Designing a nanobody against a Burkholderia acetyltransferase

The target is an acetyltransferase family protein from Burkholderia, possibly a single domain of it. Its site combines a strand near the N-terminus with an adjacent, alanine-rich helix and nearby loops.

Target sequence: MLPHPCLAECDGRVAGYAYATPYRPRSAYRHTIEDSIYIDDAQRGRGIGSALLAALIARCEAGPWRQMIAVIADGGTGGSTSLHRAFGFEPAGTLKAVGFKHGRWIDTALLQRTLGDGARTQPASPAPAASR

Starting nanobody: QVQLQESGGGSVQAGGSLRLSCVASGSISNILSIDWYRQAPGKQRELVAGIFDNGIKIYGDFVKGRFTISRDNAKNTVYLQMDSLKPEDTAVYYCAAIDRESPPRLPQYWGHGTQVTVSS

Predicted starting complex, target first:
């Protein structure tokens, strides 16, 4: 079950939102999620991205997920990349010219961080507390 | 070391209101945000609301419009005003704090929780 989206409010107005989606629909990838963060252009530079990402990661750490992927359409050089690195994401690669927007081709940066135990343990089957 | 103490929980009929308080004490100068989480029996803990040191407020989308987070810096207290309560809001509510010095910036301090029960 995916976490509910988070909404950021600044000066009484919605300033952004964040959510997580499955990395891929196949069951083999059920422990990997991708974050998405939107910040209103007029509200950038006010710490909204940090607030949203902090909230989303904290929620996902409580879940069954082991990896979080960020897919960033700034080519790895913008504020979204810096934000994610501050929250423990590491660069995982760049996909060249995979987007087209505003009359130009856009690179996509991939960043990744561990959630919970990461790959150190197998995903546990949920066990009822009473089944000891 | 940061200590968080919740209060204001209780029982209320559906449609009613409650106001939760979270008092922070100790080494609080480095706190980035104070948040409210909730956990119903058999469910995962989920973010309800948070307030950051720069005044940014965060809400889970399922509670926006019914709940309002606020802060009184003179009292080192964060409030959660909960209006239009529904039985689905029944849970233990926890206050949590994020320290700006600890990467990644995740909650490191938790209160003991306060029970909210909403009857049909």
């Amino acid at each position: 079950m995916l976490p509910h989206p988070c909404l950021a409010e600044c000066d009484g107005r919605v300033a952004g939102y964040a959510y997580a989606t499955p990395y891929r629909p196949r069951s083999a990838y059920r422990h990997t999620i991708e974050d998405s963060i939107y910040i209103d252009d007029a509200q950038r530079g006010r710490g909204i991205g940090s607030a949203l990402l902090a909230a989303l990661i904290a929620r996902c750490e409580a879940g069954p997920w082991r990896q979080m992927i960020a897919v960033i359409a700034d080519g790895g050089t913008g504020g979204s990349t810096s934000l994610h690195r501050a929250f423990g994401f590491e660069p995982a690669g760049t996909l060249k010219a995979v987007g087209f927007k505003h009359g130009r081709w856009i690179d996509t940066a991939l960043l990744q961080r561990t959630l919970g135990d990461g790959a150190r343990t197998q995903p546990a089957s949920p066990a009822p507390a009473a089944s000891r | 070391q940061v200590q968080l103490q919740e209060s204001g929980g209780g029982s209320v009929q559906a449609g009613g209101s409650l106001r939760l308080s979270c008092v922070a004490s100790g080494s609080i100068s480095n706190i980035l945000s104070i948040d409210w989480y909730r956990q119903a029996p058999g469910k995962q803990r989920e973010l309800v609301a948070g307030i950051f040191d720069n005044g940014i407020k965060i809400y889970g989308d399922f509670v926006k419009g019914r709940f309002t987070i606020s802060r009184d810096n003179a009292k080192n207290t964060v409030y959660l005003q909960m209006d239009s309560l529904k039985p689905e809001d029944t849970a233990v509510y926890y206050c949590a704090a994020i320290d700006r010095e600890s990467p990644p910036r995740l909650p490191q301090y938790w209160g003991h929780g306060t029970q909210v029960t909403v009857s049909s």

Both chains are numbered sequentially, so nanobody positions follow no antibody scheme. All structures and effects here are computed by a predictive model, and real binding may differ.

At the start, the binder's CDR2 meets the target's strand and helix, while CDR3 reaches toward the target's Ala58, Phe87 and Arg113. Each variant mutates the best binder so far, called the working design, and is compared with it.

1. E101L, in CDR3, is predicted to strengthen binding and enters the working design. It trades a negative charge for a hydrophobic side chain, but neither residue holds a steady contact with the target, so the contacts leave the gain unexplained.

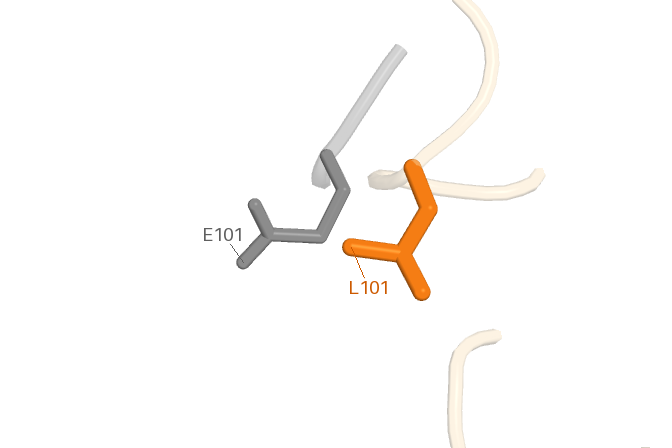
E101L, with no target residue close enough to draw; close-ups show old side chains in gray, new ones in orange and target residues in blue. Each close-up shows one of several predicted models, with close polar atoms joined by dashes; the discussion ignores those that don't recur across predictions.

2. I56V, in CDR2, is predicted to be deleterious and is dropped. Isoleucine lies against the target's Gly47, Ile48 and Ala51, whereas valine keeps only Ala51. One carbon shorter, it probably cannot cover the start of the helix.

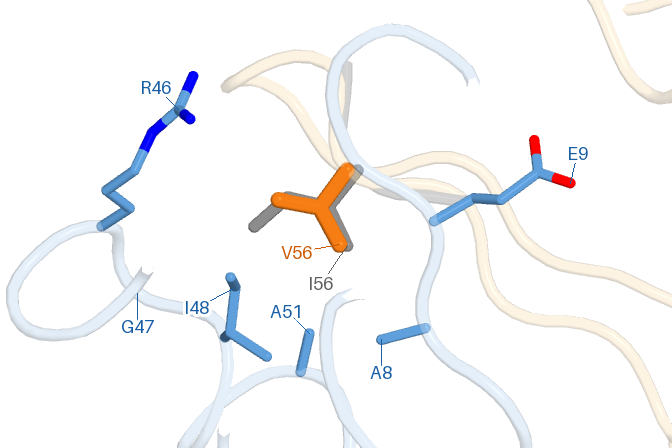
I56V beside the target's Gly47, Ile48 and Ala51.

3. Together, I98L and P104S in CDR3 are predicted to be neutral, so the working design stands. Leu98 grazes the target's Ala54, while Ser104 gives up proline's contact with the target's Arg113. The binder's Ile58 and Pro107 also lose helix contacts.

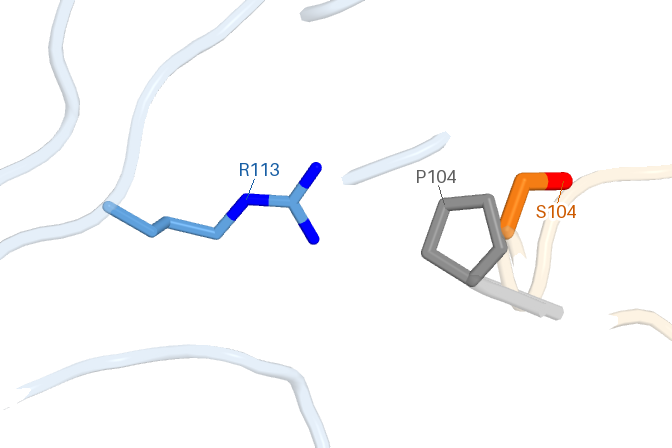
P104S with the target's Arg113.

4. I58R in CDR2 with L106K in CDR3 is predicted to weaken binding greatly, and both are discarded. The binder's Ile58 had nestled among the target's Cys6, Ala8, Ala51, Leu52 and Ala55, and its Leu106 against the target's Ile57 and Glu61. The variant cannot be placed reliably. Burying charge in largely nonpolar surroundings is a likely cause, though either mutation could be responsible.

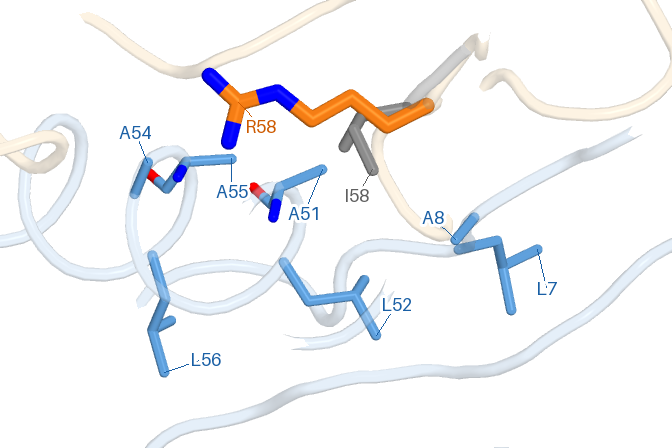
I58R, laid onto the earlier pose, near the target's Ala8, Ala51, Leu52 and Ala55.

5. For D99R in CDR3, the prediction is weaker binding, and it is set aside. Neither charge engages the target steadily. A hydrogen bond from the binder's Asp61 to the target's His4 disappears, suggesting an indirect effect.

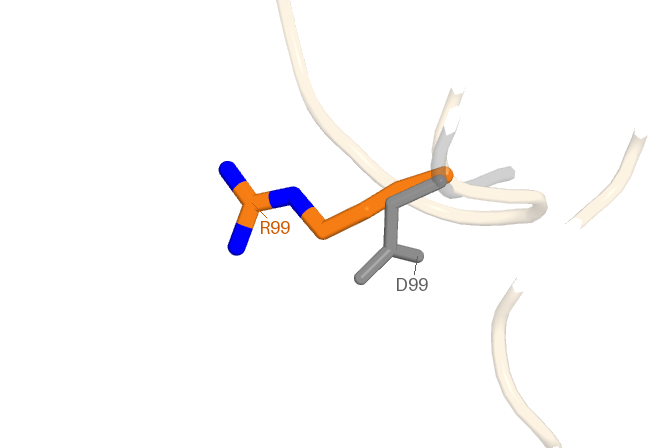
D99R, with the old binder laid onto the new pose and no target residue close enough to draw.

6. Combining I56R in CDR2 with P104E in CDR3 is predicted to be strongly deleterious, and neither is kept. Isoleucine had covered the target's Gly47, Ile48 and Ala51, and proline had met its Arg113. Glutamate could in principle pair with that arginine, but no dependable pose emerges. Charge may suit the nonpolar patch at binder position 56 poorly, although the two effects cannot be separated.

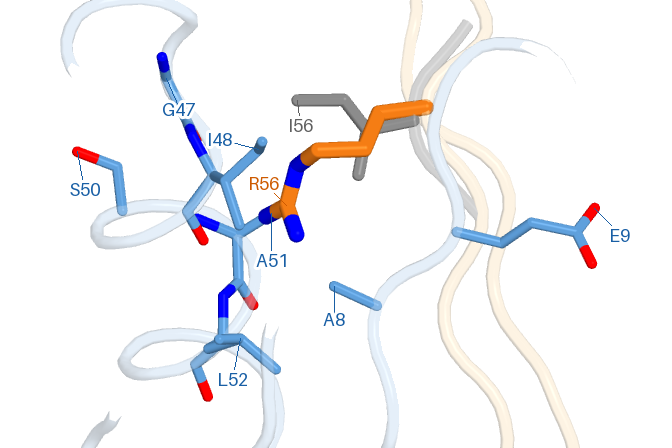
I56R, laid onto the earlier pose, near the target's Gly47, Ile48 and Ala51.

7. D53N, in CDR2, is predicted to weaken binding and is left out. It removes a charge at a position with no lasting target contact before or after. The bond between the binder's Asp61 and the target's His4 is again lost, for no evident reason.

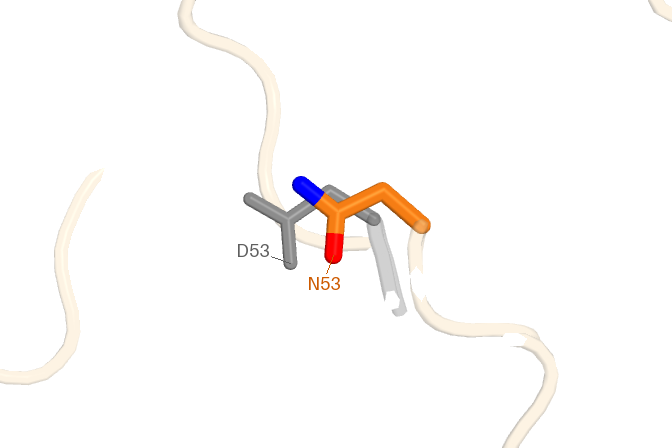
D53N, with no target residue near enough to show.

8. Pairing I31L in CDR1 with D53N is predicted to be beneficial, and both join the working design. Neither position contacts the target steadily. Elsewhere, the binder's framework gains: Tyr37 meets the target's Ala58, Gln44 hydrogen-bonds to its Arg59, and Asp61 reaches its Leu7. The binder's Ile58 loses the target's Cys6. Since D53N alone was unfavorable, I31L appears to make the difference, perhaps by adjusting how the loops sit.

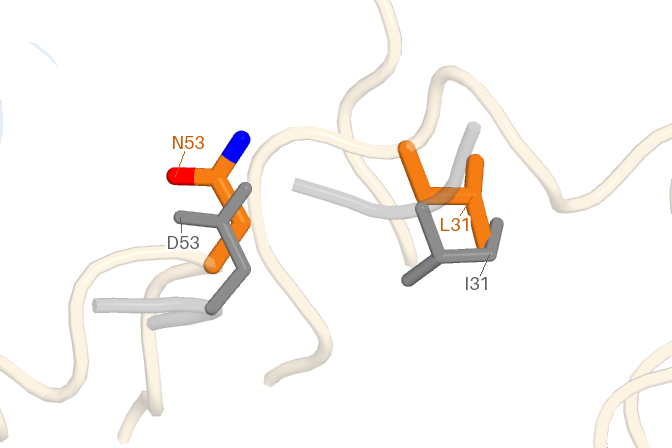
I31L and D53N, with no target residue in drawing range.

9. K57Y in CDR2 plus L101F in CDR3 is predicted to weaken binding sharply, so neither stays. Tyr57 preserves lysine's main-chain hydrogen bond with the target's Glu9. Leu101, which by now touches the target's Phe87, becomes a phenylalanine that does not, and the binder's Leu47 leaves the target's Ala55. Either extra bulk or lost charge near Glu9 might matter.

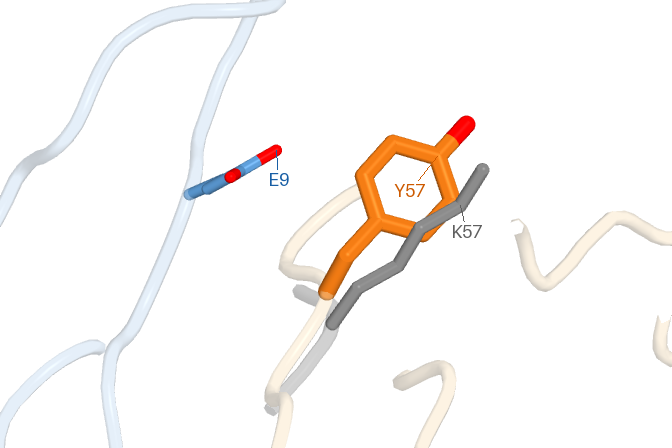
K57Y beside the target's Glu9.

10. P104S alone is predicted to be highly deleterious and is not adopted. Proline only brushed the target's Glu61, and serine makes no steady contact. The binder's Arg105 and Leu106 gain contacts, but its Tyr37, Leu47 and Ile58 lose theirs with the target's Ala55 or Ala58. Proline restricts the backbone, so in this background it may help seat the binder on the helix.

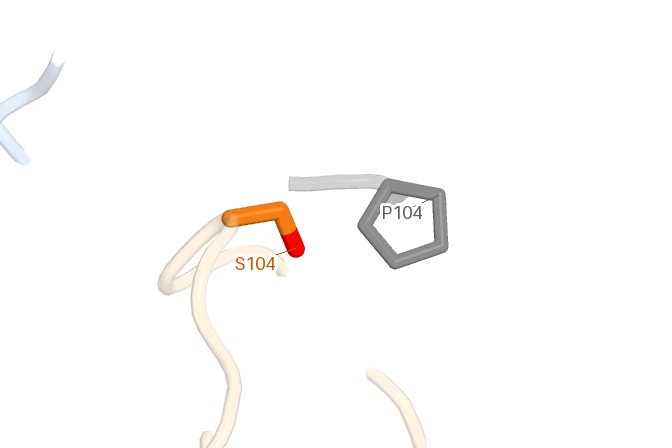
P104S, with the old binder laid onto the new pose and no target residue nearby to draw.

11. With Y59E in CDR2, predicted binding is far weaker, and tyrosine stays. Its backbone hydrogen-bonds to the target's Leu7, and it rests against the target's Glu9. The variant has no trustworthy pose, plausibly because glutamate removes the aromatic surface and brings like charges together.

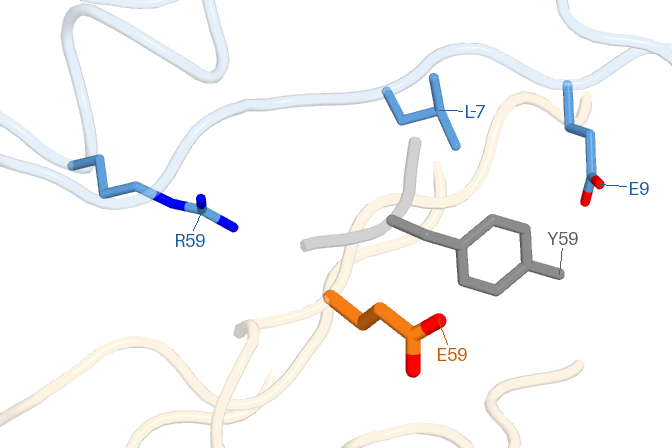
Y59E with the target's Leu7, Glu9 and Arg59.

12. N30G in CDR1, with P104S and Q108N in CDR3, is predicted to weaken binding severely, and all are dropped. Binder positions 30 and 108 stay clear of the target, while position 104 swaps a faint contact with the target's Glu61 for one with its Phe87. The helix contacts lost in variant 10 vanish again, suggesting that P104S acts similarly here.

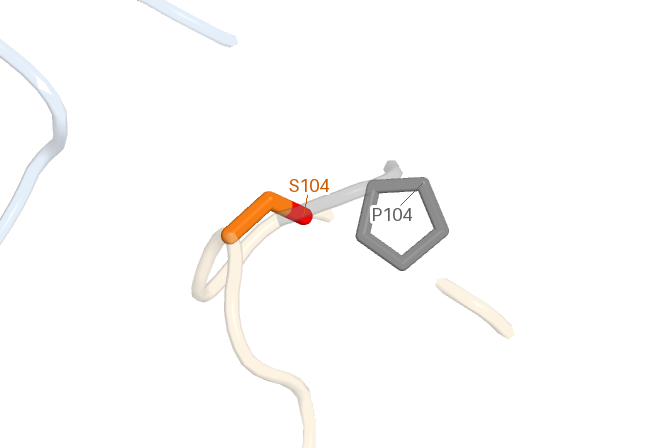
P104S, with the old binder overlaid on the new pose and no target residue close enough to show.

13. F52L and I58M in CDR2, with P104I in CDR3, are predicted to be very deleterious and are not retained. Leu52 keeps the target's Ala51 but loses Ala54, which the larger ring reached. Met58 keeps isoleucine's partners and adds the target's Cys6, while Ile104 skims the target's Phe87 and Arg113. The binder's Ile56 slips from the target's Gly47 and Ala51 toward Arg46. Staying hydrophobic seems insufficient, though no single mutation can be blamed.

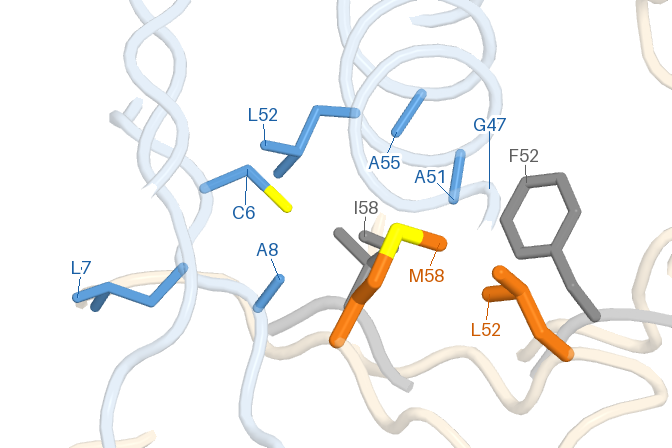
I58M and F52L near the target's Cys6, Ala8, Ala51, Leu52 and Ala55.

14. P107V, in CDR3, is predicted to strengthen binding and is carried forward. Valine keeps proline's contact with the target's Ala58. The binder's Leu106 moves from that alanine to the target's Ala54, and its Tyr37 and Leu47 engage the target's Arg59, Tyr37 through a hydrogen bond to the backbone. Releasing proline's constraint may let the loop settle better.

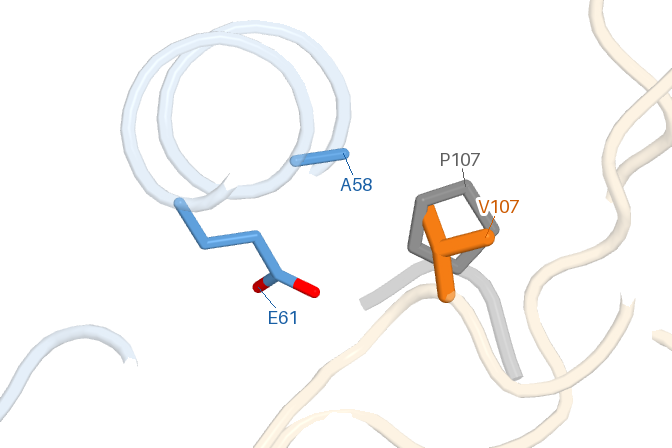
P107V with the target's Ala58 and Glu61.

15. I98L, D99R and P104S, all in CDR3, are jointly predicted to be beneficial and enter the working design. Leu98 sits against the target's Ala54 and Ala58, which isoleucine only grazed. Ser104 turns a faint contact with the target's Arg113 into a hydrogen bond from its own backbone, while Arg99 makes no steady contact. The pose shifts, giving up hydrogen bonds to the target's Arg59 and gaining contacts with its Met1, Cys6 and Cys10. D99R and P104S were each unfavorable alone, so the benefit probably depends on the combination or the changed background.

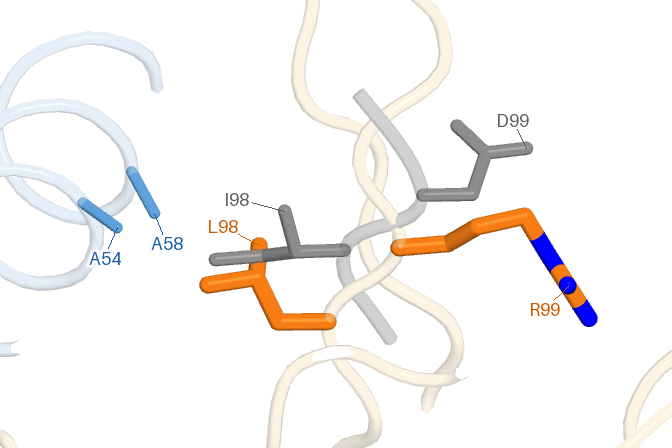
I98L and D99R with the target's Ala54 and Ala58.

The best design is variant 15, carrying I31L, D53N, I98L, D99R, E101L, P104S and P107V. It is predicted to bind far better than the start, with a confidently modelled interface.

Final nanobody: QVQLQESGGGSVQAGGSLRLSCVASGSISNLLSIDWYRQAPGKQRELVAGIFNNGIKIYGDFVKGRFTISRDNAKNTVYLQMDSLKPEDTAVYYCAALRRLSPSRLVQYWGHGTQVTVSS

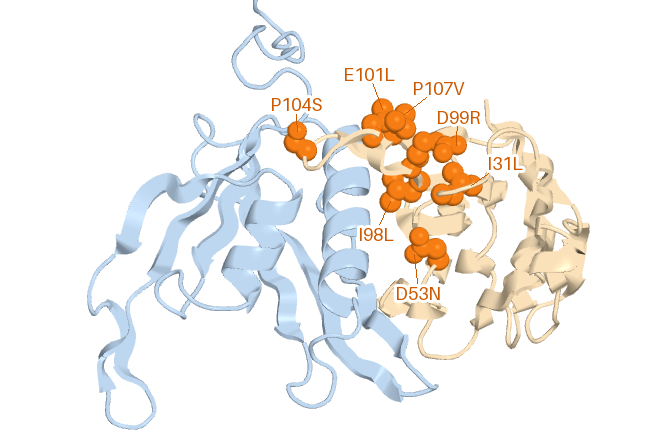
The final complex, with the target in pale blue, the binder in pale orange and mutated side chains as orange spheres.

The predictions favor a binder that pairs with the target's strand and covers the neighboring helix with nonpolar side chains. Binder positions 57, 59 and 61 make main-chain hydrogen bonds to the target's Glu9, Leu7 and Pro5, with tyrosine preferred over glutamate at 59. Isoleucine at 56 and 58 and phenylalanine at 52 cover the target's Ala8, Ile48 and Ala51, while leucines at 98 and 106 cover its Ala54, Ile57 and Ala58. Valine is favored over proline at 107. At the rim, the binder's Gln44, Glu46, Arg100 and Ser104 supply hydrogen bonds.

The predictions argue against shortening the binder's Ile56 or making its Tyr59 acidic and, less certainly, against charges at 56, 58 or 106. Binder positions 53, 99 and 104 depend on context and are best judged in combination with other mutations.